The binder covered a largely hydrophobic patch on a bacterial DUF1499 domain-containing protein. Phenylalanines from a helix near the target's N-terminus lay beside a leucine- and methionine-bearing loop and its flanking strands, and a longer, more polar loop completed the site.

Target sequence: MVAKFFAGKRPDSLGVKGNQLGGCPDSPNCVCSHLSAMDKVHSIDPISYNSSAAEAIAKIKTIVQAMPKTQIIAETDNYLYAEFTSQLMGFVDDVEFLVYDNPKVIHVRSASRLGRSDLGVNRKRIEEIRSQFNR

The starting design was a helical minibinder of 69 residues: DDEVLRRIQKLPNKEELLEMLRRLQRYARELIEARRNGADGEEIDELFSEAAALEREIMRLVRRGERNQ

Computed backbone of the complex, before any changes:
Amino acid sequence: MVAKFFAGKRPDSLGVKGNQLGGCPDSPNCVCSHLSAMDKVHSIDPISYNSSAAEAIAKIKTIVQAMPKTQIIAETDNYLYAEFTSQLMGFVDDVEFLVYDNPKVIHVRSASRLGRSDLGVNRKRIEEIRSQFNR
Amino acid sequence: DDEVLRRIQKLPNKEELLEMLRRLQRYARELIEARRNGADGEEIDELFSEAAALEREIMRLVRRGERNQ
């Protein structure tokens, strides 16, 4: 498969602005924990933690690095951005984590670069990571 | 990128999985051609979504087959 052709363009909306991750476009292939629970298409719960913020982000990094076809793109003391690439077609989803100290939660955003429907892939990814984070 | 193909060859349902992989390759060719020909965004998005869904199903079945061996 020609992974480069289907990777899409890395979006400009990534990163932290105003101590928040970006929101979601209209397309349903995005989840973000900053959004209202009334937005049932895009909202998702942040990941709760009870350790230090440094321990929380390190644990996320370990989980992400153990998952297939992942690459850490950016990393700070409280922020992690990884690309997830599909095994066959090379589709890329952008996955971001931002750790808050008060309340102790990890905000998340997982979004596909291309297409509209993801059949819940981005949500399932975050729920799998939450499950591994909690045991 | 022959790792997945090698994994499929070891499975009892390899004929079905190979046919699904051929369907995915047809989607890849359609997407390449649609992008070159300037197809509208909705048509391209639908093709991407269908290809992604098929890929996920292929990989689900491969992993399930490997667990059952």
């Amino acid at each position: 498969m020609v992974a480069k052709f289907f990777a899409g363009k890395r979006p400009d909306s990534l990163g932290v602005k105003g101590n928040q991750l970006g929101g979601c476009p209209d397309s349903p292939n995005c989840v973000c924990s900053h959004l209202s629970a009334m937005d049932k298409v895009h909202s998702i719960d942040p990941i709760s933690y009870n350790s230090s913020a440094a321990e929380a982000i390190a644990k996320i990094k370990t989980i992400v690095q153990a998952m297939p076809k992942t690459q850490i793109i950016a990393e700070t003391d409280n922020y992690l951005y990884a690309e997830f690439t599909s095994q066959l077609m090379g589709f890329v989803d952008d996955v971001e984590f931002l750790v808050y100290d008060n309340p102790k939660v990890i905000h998340v955003r997982s979004a596909s670069r291309l297409g509209r429907s993801d059949l819940g892939v981005n949500r399932k990814r975050i729920e799998e990571i939450r499950s591994q984070f909690n045991r | 990128d022959d790792e997945v193909l090698r994994r499929i060859q070891k499975l009892p349902n390899k004929e079905e999985l190979l046919e699904m992989l051929r369907r995915l390759q047809r989607y890849a060719r359609e997407l390449i051609e649609a992008r070159r020909n300037g197809a509208d965004g909705e048509e391209i998005d639908e093709l991407f979504s269908e290809a992604a869904a098929l890929e996920r199903e292929i990989m689900r079945l491969v992993r399930r087959g490997e667990r059952n061996q």

Its second helix lay against target M1, F5, F6, L88 and M89. Its third helix ran across target F91, reaching the target's S86–M89 segment on one side and its L114–V121 stretch on the other. All structures and binding outcomes here were computed from models of the complex, and none was measured. Each step mutated the best design so far, called the baseline.

Step 1 made E55F, a variant predicted to bind far less tightly than the starting design. Binder E55, on the third helix, had hydrogen-bonded to target S86 and to the backbone of Q87, L88 and M89. With phenylalanine there, the binder could not be placed reliably on the target, so no new contacts could be read. A carboxylate can gather a loop's backbone NH groups around itself and an aromatic ring cannot, so the mutation probably removed an anchor. E55 stayed.

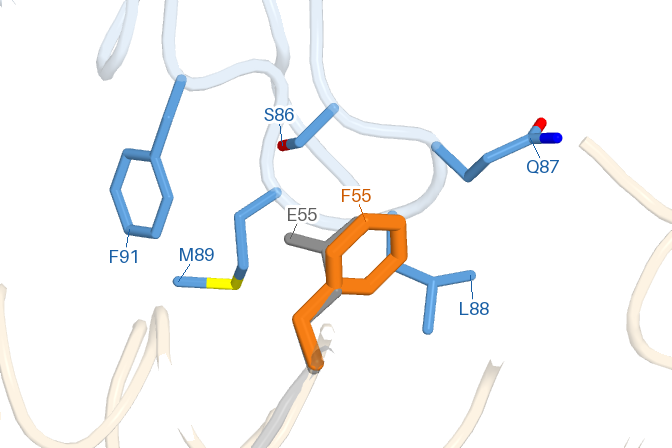
E55F laid onto the earlier design's pose near target S86–M89 and F91, with the old side chain gray, the new one orange and target residues blue. In every panel, a dashed line is a polar contact in that particular model; the text goes by what most predictions agree on, which may be fewer bonds.

Step 2 paired D1S with R56L and was flagged for a predicted gain in affinity. Binder position 1 only grazed target Q87 and L88 before and after. On the third helix, R56 had touched target V121 while holding its positive charge near target K124. Leucine kept the V121 contact and added target L119, although binder S49 drew away from target S117. Trading charge repulsion for hydrophobic contact was the likelier explanation, but the mutations were not tested separately. Both entered the baseline.

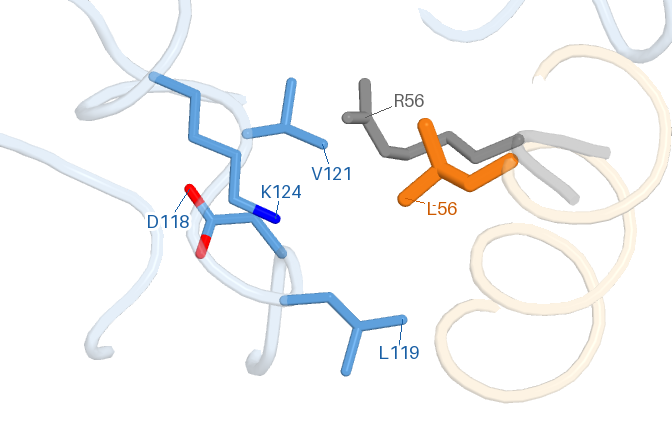
R56L beside target D118, L119, V121 and K124.

Step 3 combined F48Y with L56R, and given these mutations, the model expected diminished binding. On the third helix, tyrosine kept the contacts of F48 with target F91, L114 and G115 but lost F6. The restored arginine still reached target L119 and V121, and binder D45 gained a hydrogen bond to the backbone of target G115. Either the lost aromatic contact or the returning positive charge could have been responsible. The pair was dropped.

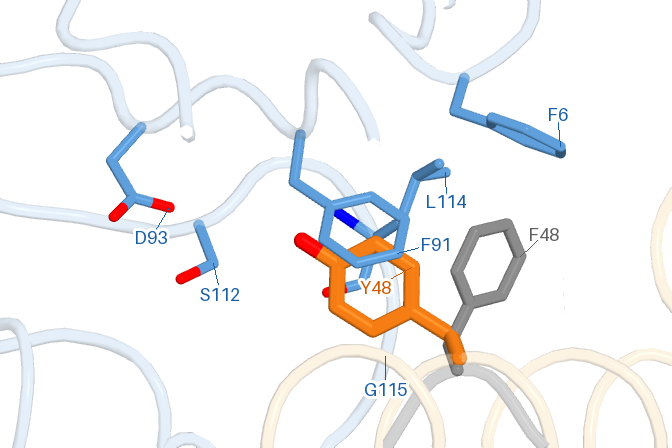
F48Y among target F6, F91, L114 and G115.

Step 4 introduced S49D, which was predicted to help this binder. The serine, on the third helix, had only brushed target R116 and S117. Aspartate hydrogen-bonded to the backbone of both and rested against S117. Its carboxylate presumably suited the loop's exposed backbone, perhaps helped by the positive charge of target R116. S49D was carried forward.

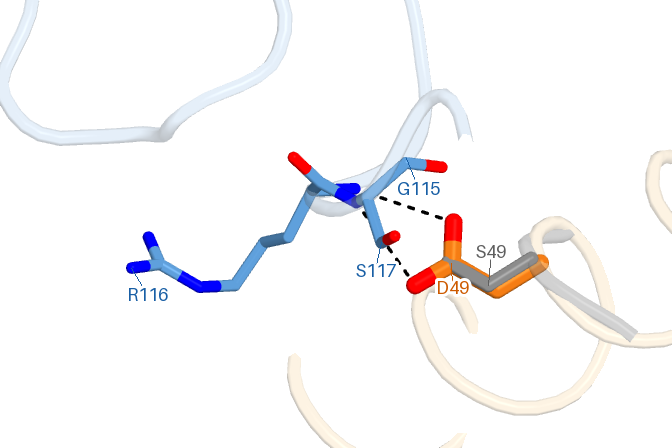
S49D next to target G115, R116 and S117.

Step 5 made N37T, and the variant, modelled with the target, seemed about the same as a binder. Neither asparagine nor threonine at this second-helix position made lasting contact with the target, which fitted the neutral result. The baseline was unchanged.

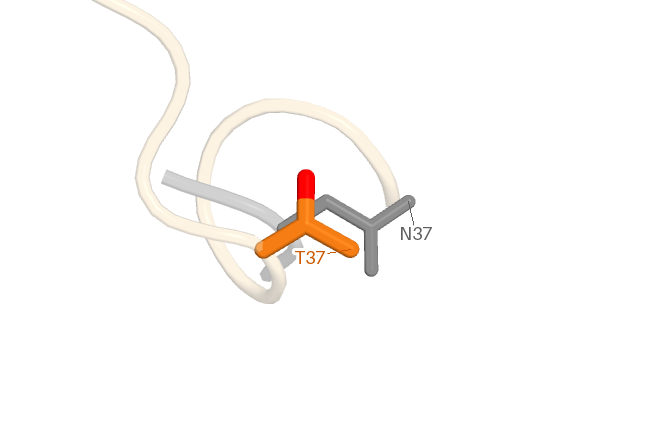
N37T on the binder, with no target residue close enough to be drawn.

Step 6 joined D49T to L56R, and their predicted effect was to weaken binding greatly. Threonine still touched target S117 and bonded to the backbone of R116, but lost the hydrogen bond to S117. Arginine gave up target L119, kept V121 and formed a hydrogen bond to the backbone of D118, which apparently did not compensate. A looser hold on the polar loop and poorer hydrophobic packing may both have contributed. Neither mutation was kept.

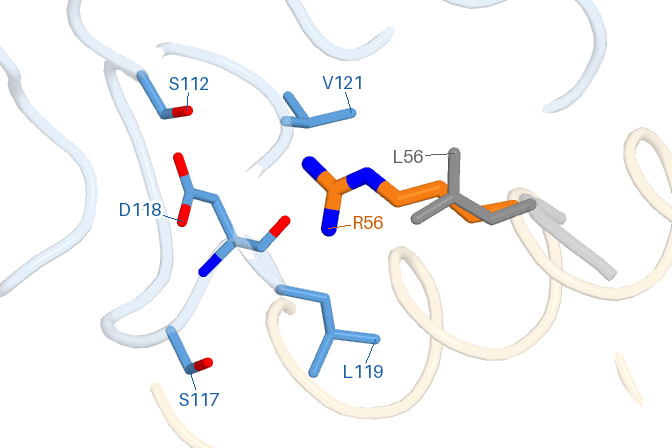
L56R near target S117, D118, L119 and V121.

Step 7 made A28V and L31F on the second helix, a variant expected to bind less tightly than the baseline. Both larger side chains still met target F6, but position 28 lost target M89. That methionine now touched binder F48 and A51, while binder E55 lost its close packing against target S86. The added bulk may have shifted how the helices sat, though neither mutation could be blamed alone. Both were discarded.

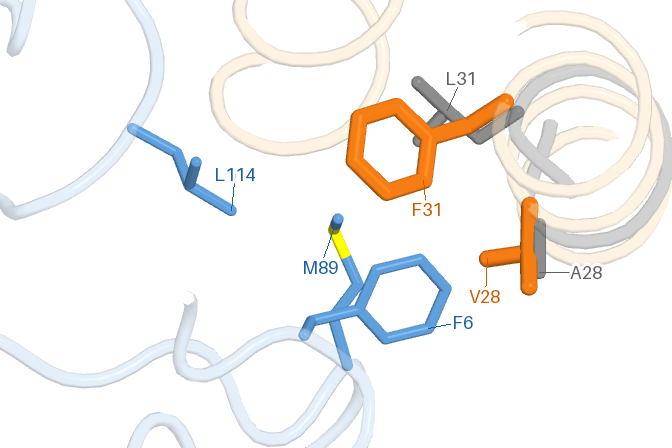
A28V and L31F with target F6, M89 and L114.

Step 8 tried L31I, which the model flagged as probably neutral for affinity. Isoleucine touched target F6 as leucine had, although neighbouring binder I32 lost its own contact with that ring. The position seemed to tolerate a differently branched hydrophobic residue of the same size. L31 remained in the baseline.

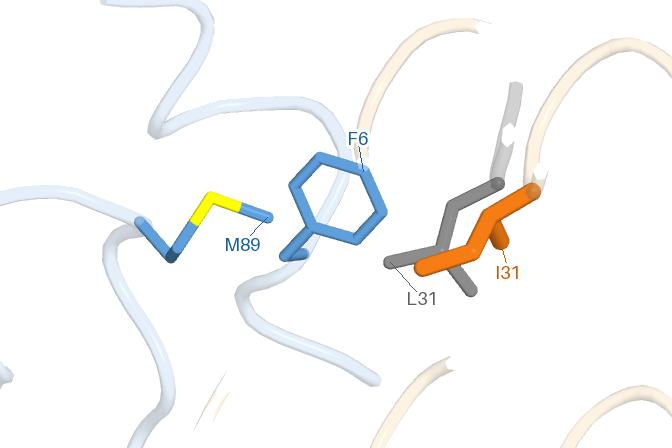
L31I beside target F6 and M89.

Step 9 brought L31G together with D49N, for which the model expected sharply diminished binding. Glycine left binder position 31 without its contact to target F6, and it also tends to destabilize helices. Asparagine preserved the hydrogen bonds to the backbone of target R116 and S117, but lacked the charge and no longer nestled against S117. Those bonds alone were thus not enough to sustain the prediction, though the loss could not be divided between the mutations. The baseline stood.

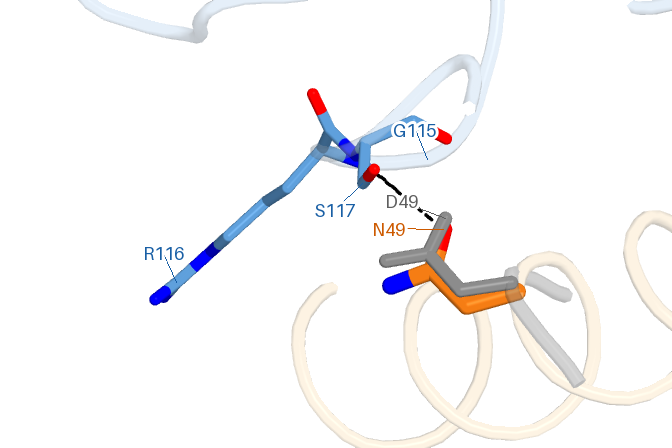
D49N alongside target G115, R116 and S117.

Step 10 made Q25K, computed to be roughly binding-neutral for this binder. In the baseline, Q25 on the second helix had no consistent partner, whereas lysine reached target M1. A contact between a flexible side chain and the very end of the target chain was plausibly worth little. The mutation was not adopted.

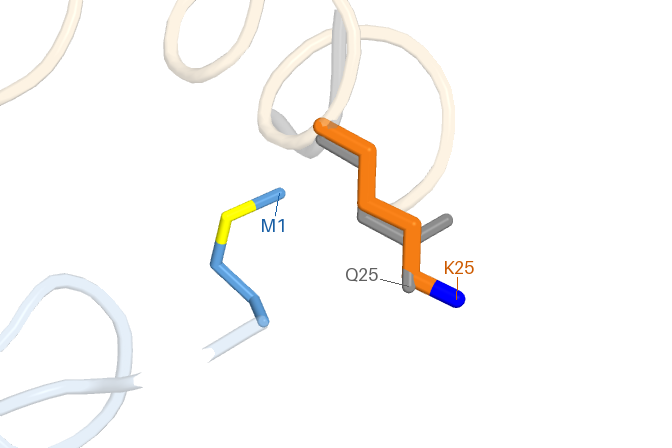
Q25K near target M1.

Step 11 combined L31I and N37T, and the modelled complex suggested much the same binding as the baseline. Binder position 31 again held its contact with target F6, and position 37 stayed clear of the interface. Mutations that had been neutral separately showed no joint benefit, and neither was carried forward.

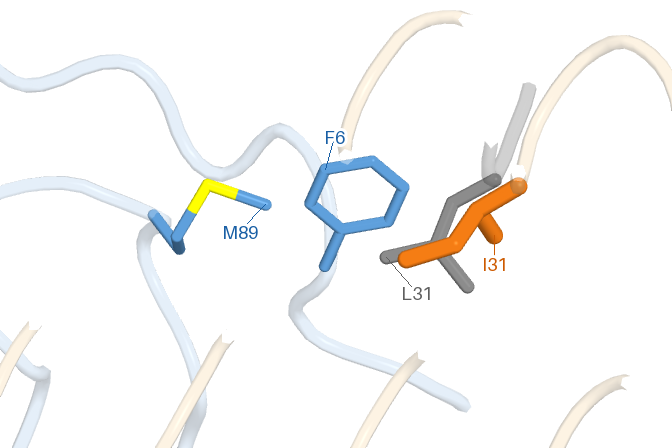
L31I shown with target F6 and M89.

Step 12 introduced A53I, and what it did to predicted binding was weaken it. The alanine, on the third helix, had scarcely reached target L119, while isoleucine made full contact. The contacts did not explain the loss. Crowding of the target loop, or isoleucine's lower helix propensity, were possible causes. A53 stayed.

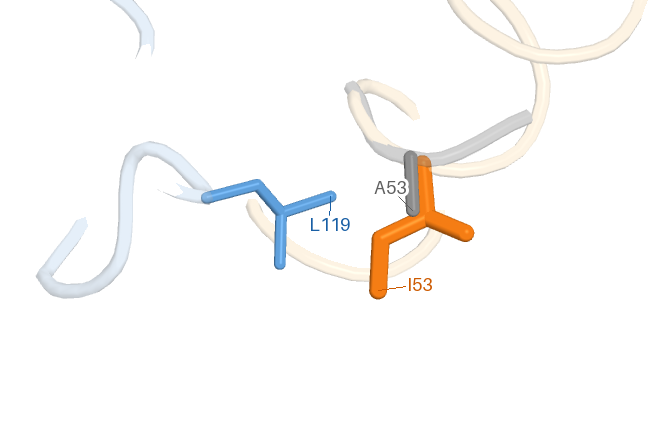
A53I next to target L119.

Step 13 made L24D, a variant predicted to bind much less tightly than the baseline. The leucine, on the second helix, had lain against target L88 and M89, and aspartate retained only M89. The disturbance spread: binder A28 and E55 lost their packing with target M89, and binder I32 lost target F6. A new hydrogen bond from binder D45 to the backbone of target G115 did not make up for this. Placing a charge against hydrophobic side chains probably carried a steep desolvation cost. L24 was retained.

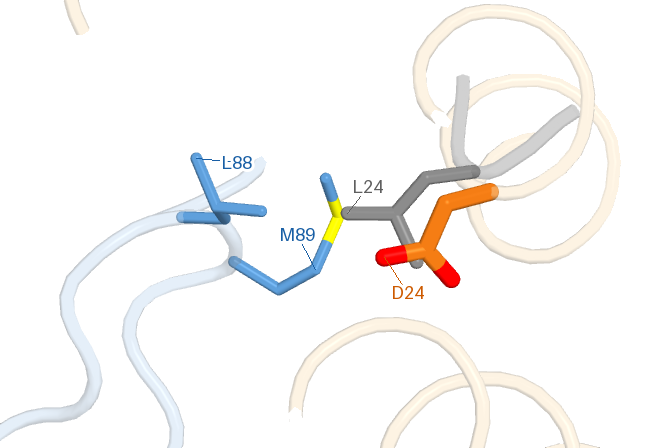
L24D facing target L88 and M89.

Step 14 tried I32V and was flagged as making little difference to computed affinity. On the second helix, isoleucine had touched target F6, and the shorter valine touched target F5 instead. Exchanging one aromatic neighbour for another appeared to be an even trade. The baseline kept I32.

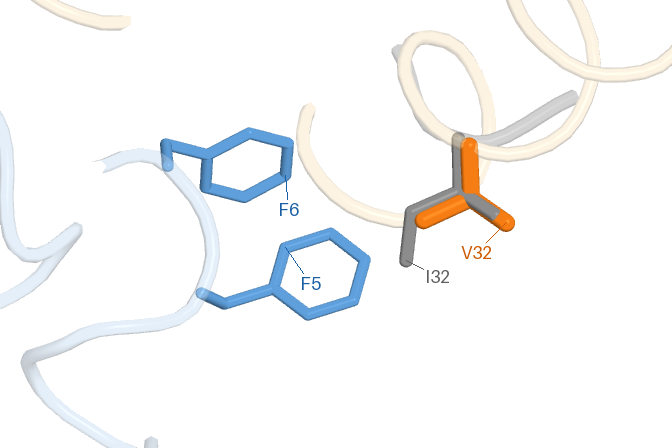
I32V beside target F5 and F6.

Step 15 paired F48Y with A51I, and given this pair, the model expected improved binding. Tyrosine kept target F91 and L114, added F6 and hydrogen-bonded to the backbone of F5. One helical turn away, A51 had touched only target F91, whereas isoleucine spanned F6, M89 and F91. These gains apparently outweighed the packing lost by binder A28, I32 and E55 against target M89, F6 and S86, respectively.

F48Y had been part of a losing pair in step 3, where it made no such hydrogen bond. Isoleucine may have filled a hydrophobic gap and helped position the tyrosine, but binder positions 49 and 56 also differed between those variants, and neither mutation was tried alone. Both joined the baseline.

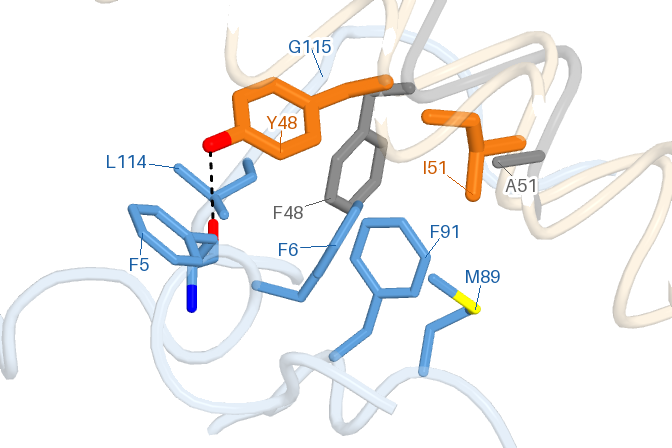
F48Y and A51I among target F5, F6, M89, F91 and L114.

Step 16 made E55V, which was predicted to hinder this binder severely. Valine still leaned on target L88 and M89, but the hydrogen bonds to target S86 and the Q87–M89 backbone disappeared. Binder Y48 also lost its bond to target F5. As with E55F, hydrophobic bulk seemed unable to stand in for the carboxylate, and E55 was kept.

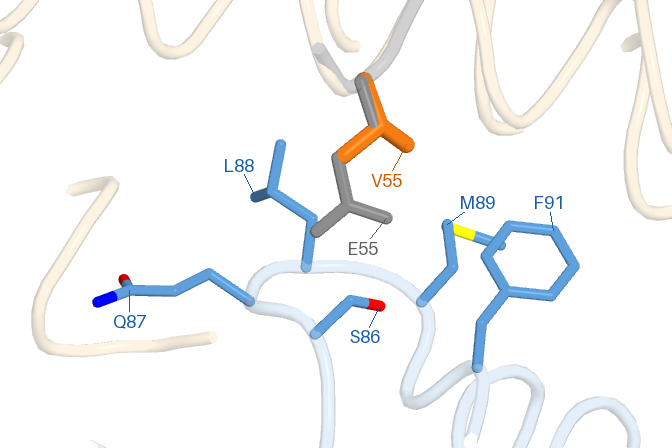
E55V near target S86–M89 and F91.

The best design overall came from step 15. It carried D1S, F48Y, S49D, A51I and R56L, had a confidently modelled interface, and was predicted to bind far better than the starting design.

Final sequence: SDEVLRRIQKLPNKEELLEMLRRLQRYARELIEARRNGADGEEIDELYDEIAALELEIMRLVRRGERNQ

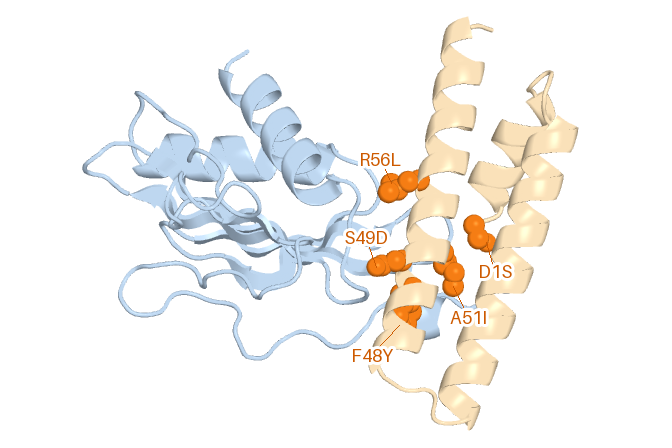
The whole final complex, with the target pale blue, the binder pale orange and side chains that differ from the start as orange spheres.

The predictions favored a hydrophobic centre flanked by carboxylates that gripped the target's loop backbones. Glutamate at binder position 55 held target S86–M89, and aspartate at binder position 49 held target R116 and S117. Between them, binder Y48 and I51 were favored as a pair over target F6, M89 and F91, with the tyrosine also bonding to the backbone of target F5. Aliphatic side chains suited the surrounding positions: binder L24 against target L88 and M89, leucine or isoleucine at 31 and isoleucine or valine at 32 against the target's N-terminal phenylalanines, and binder L56 against target L119 and V121.

The clearest things to avoid in the binder were a hydrophobic replacement at 55 and a negative charge at 24, with a smaller predicted penalty for isoleucine at 53. Arginine at 56, threonine or asparagine at 49, glycine at 31, and added bulk at 28 and 31 were also disfavored, although that evidence came only from paired mutations. The changes tried at 25 and 37 made little difference. An extra contact did not by itself improve a prediction, and the favored designs matched acidic side chains to exposed backbone and hydrophobic ones to the target's nonpolar surface.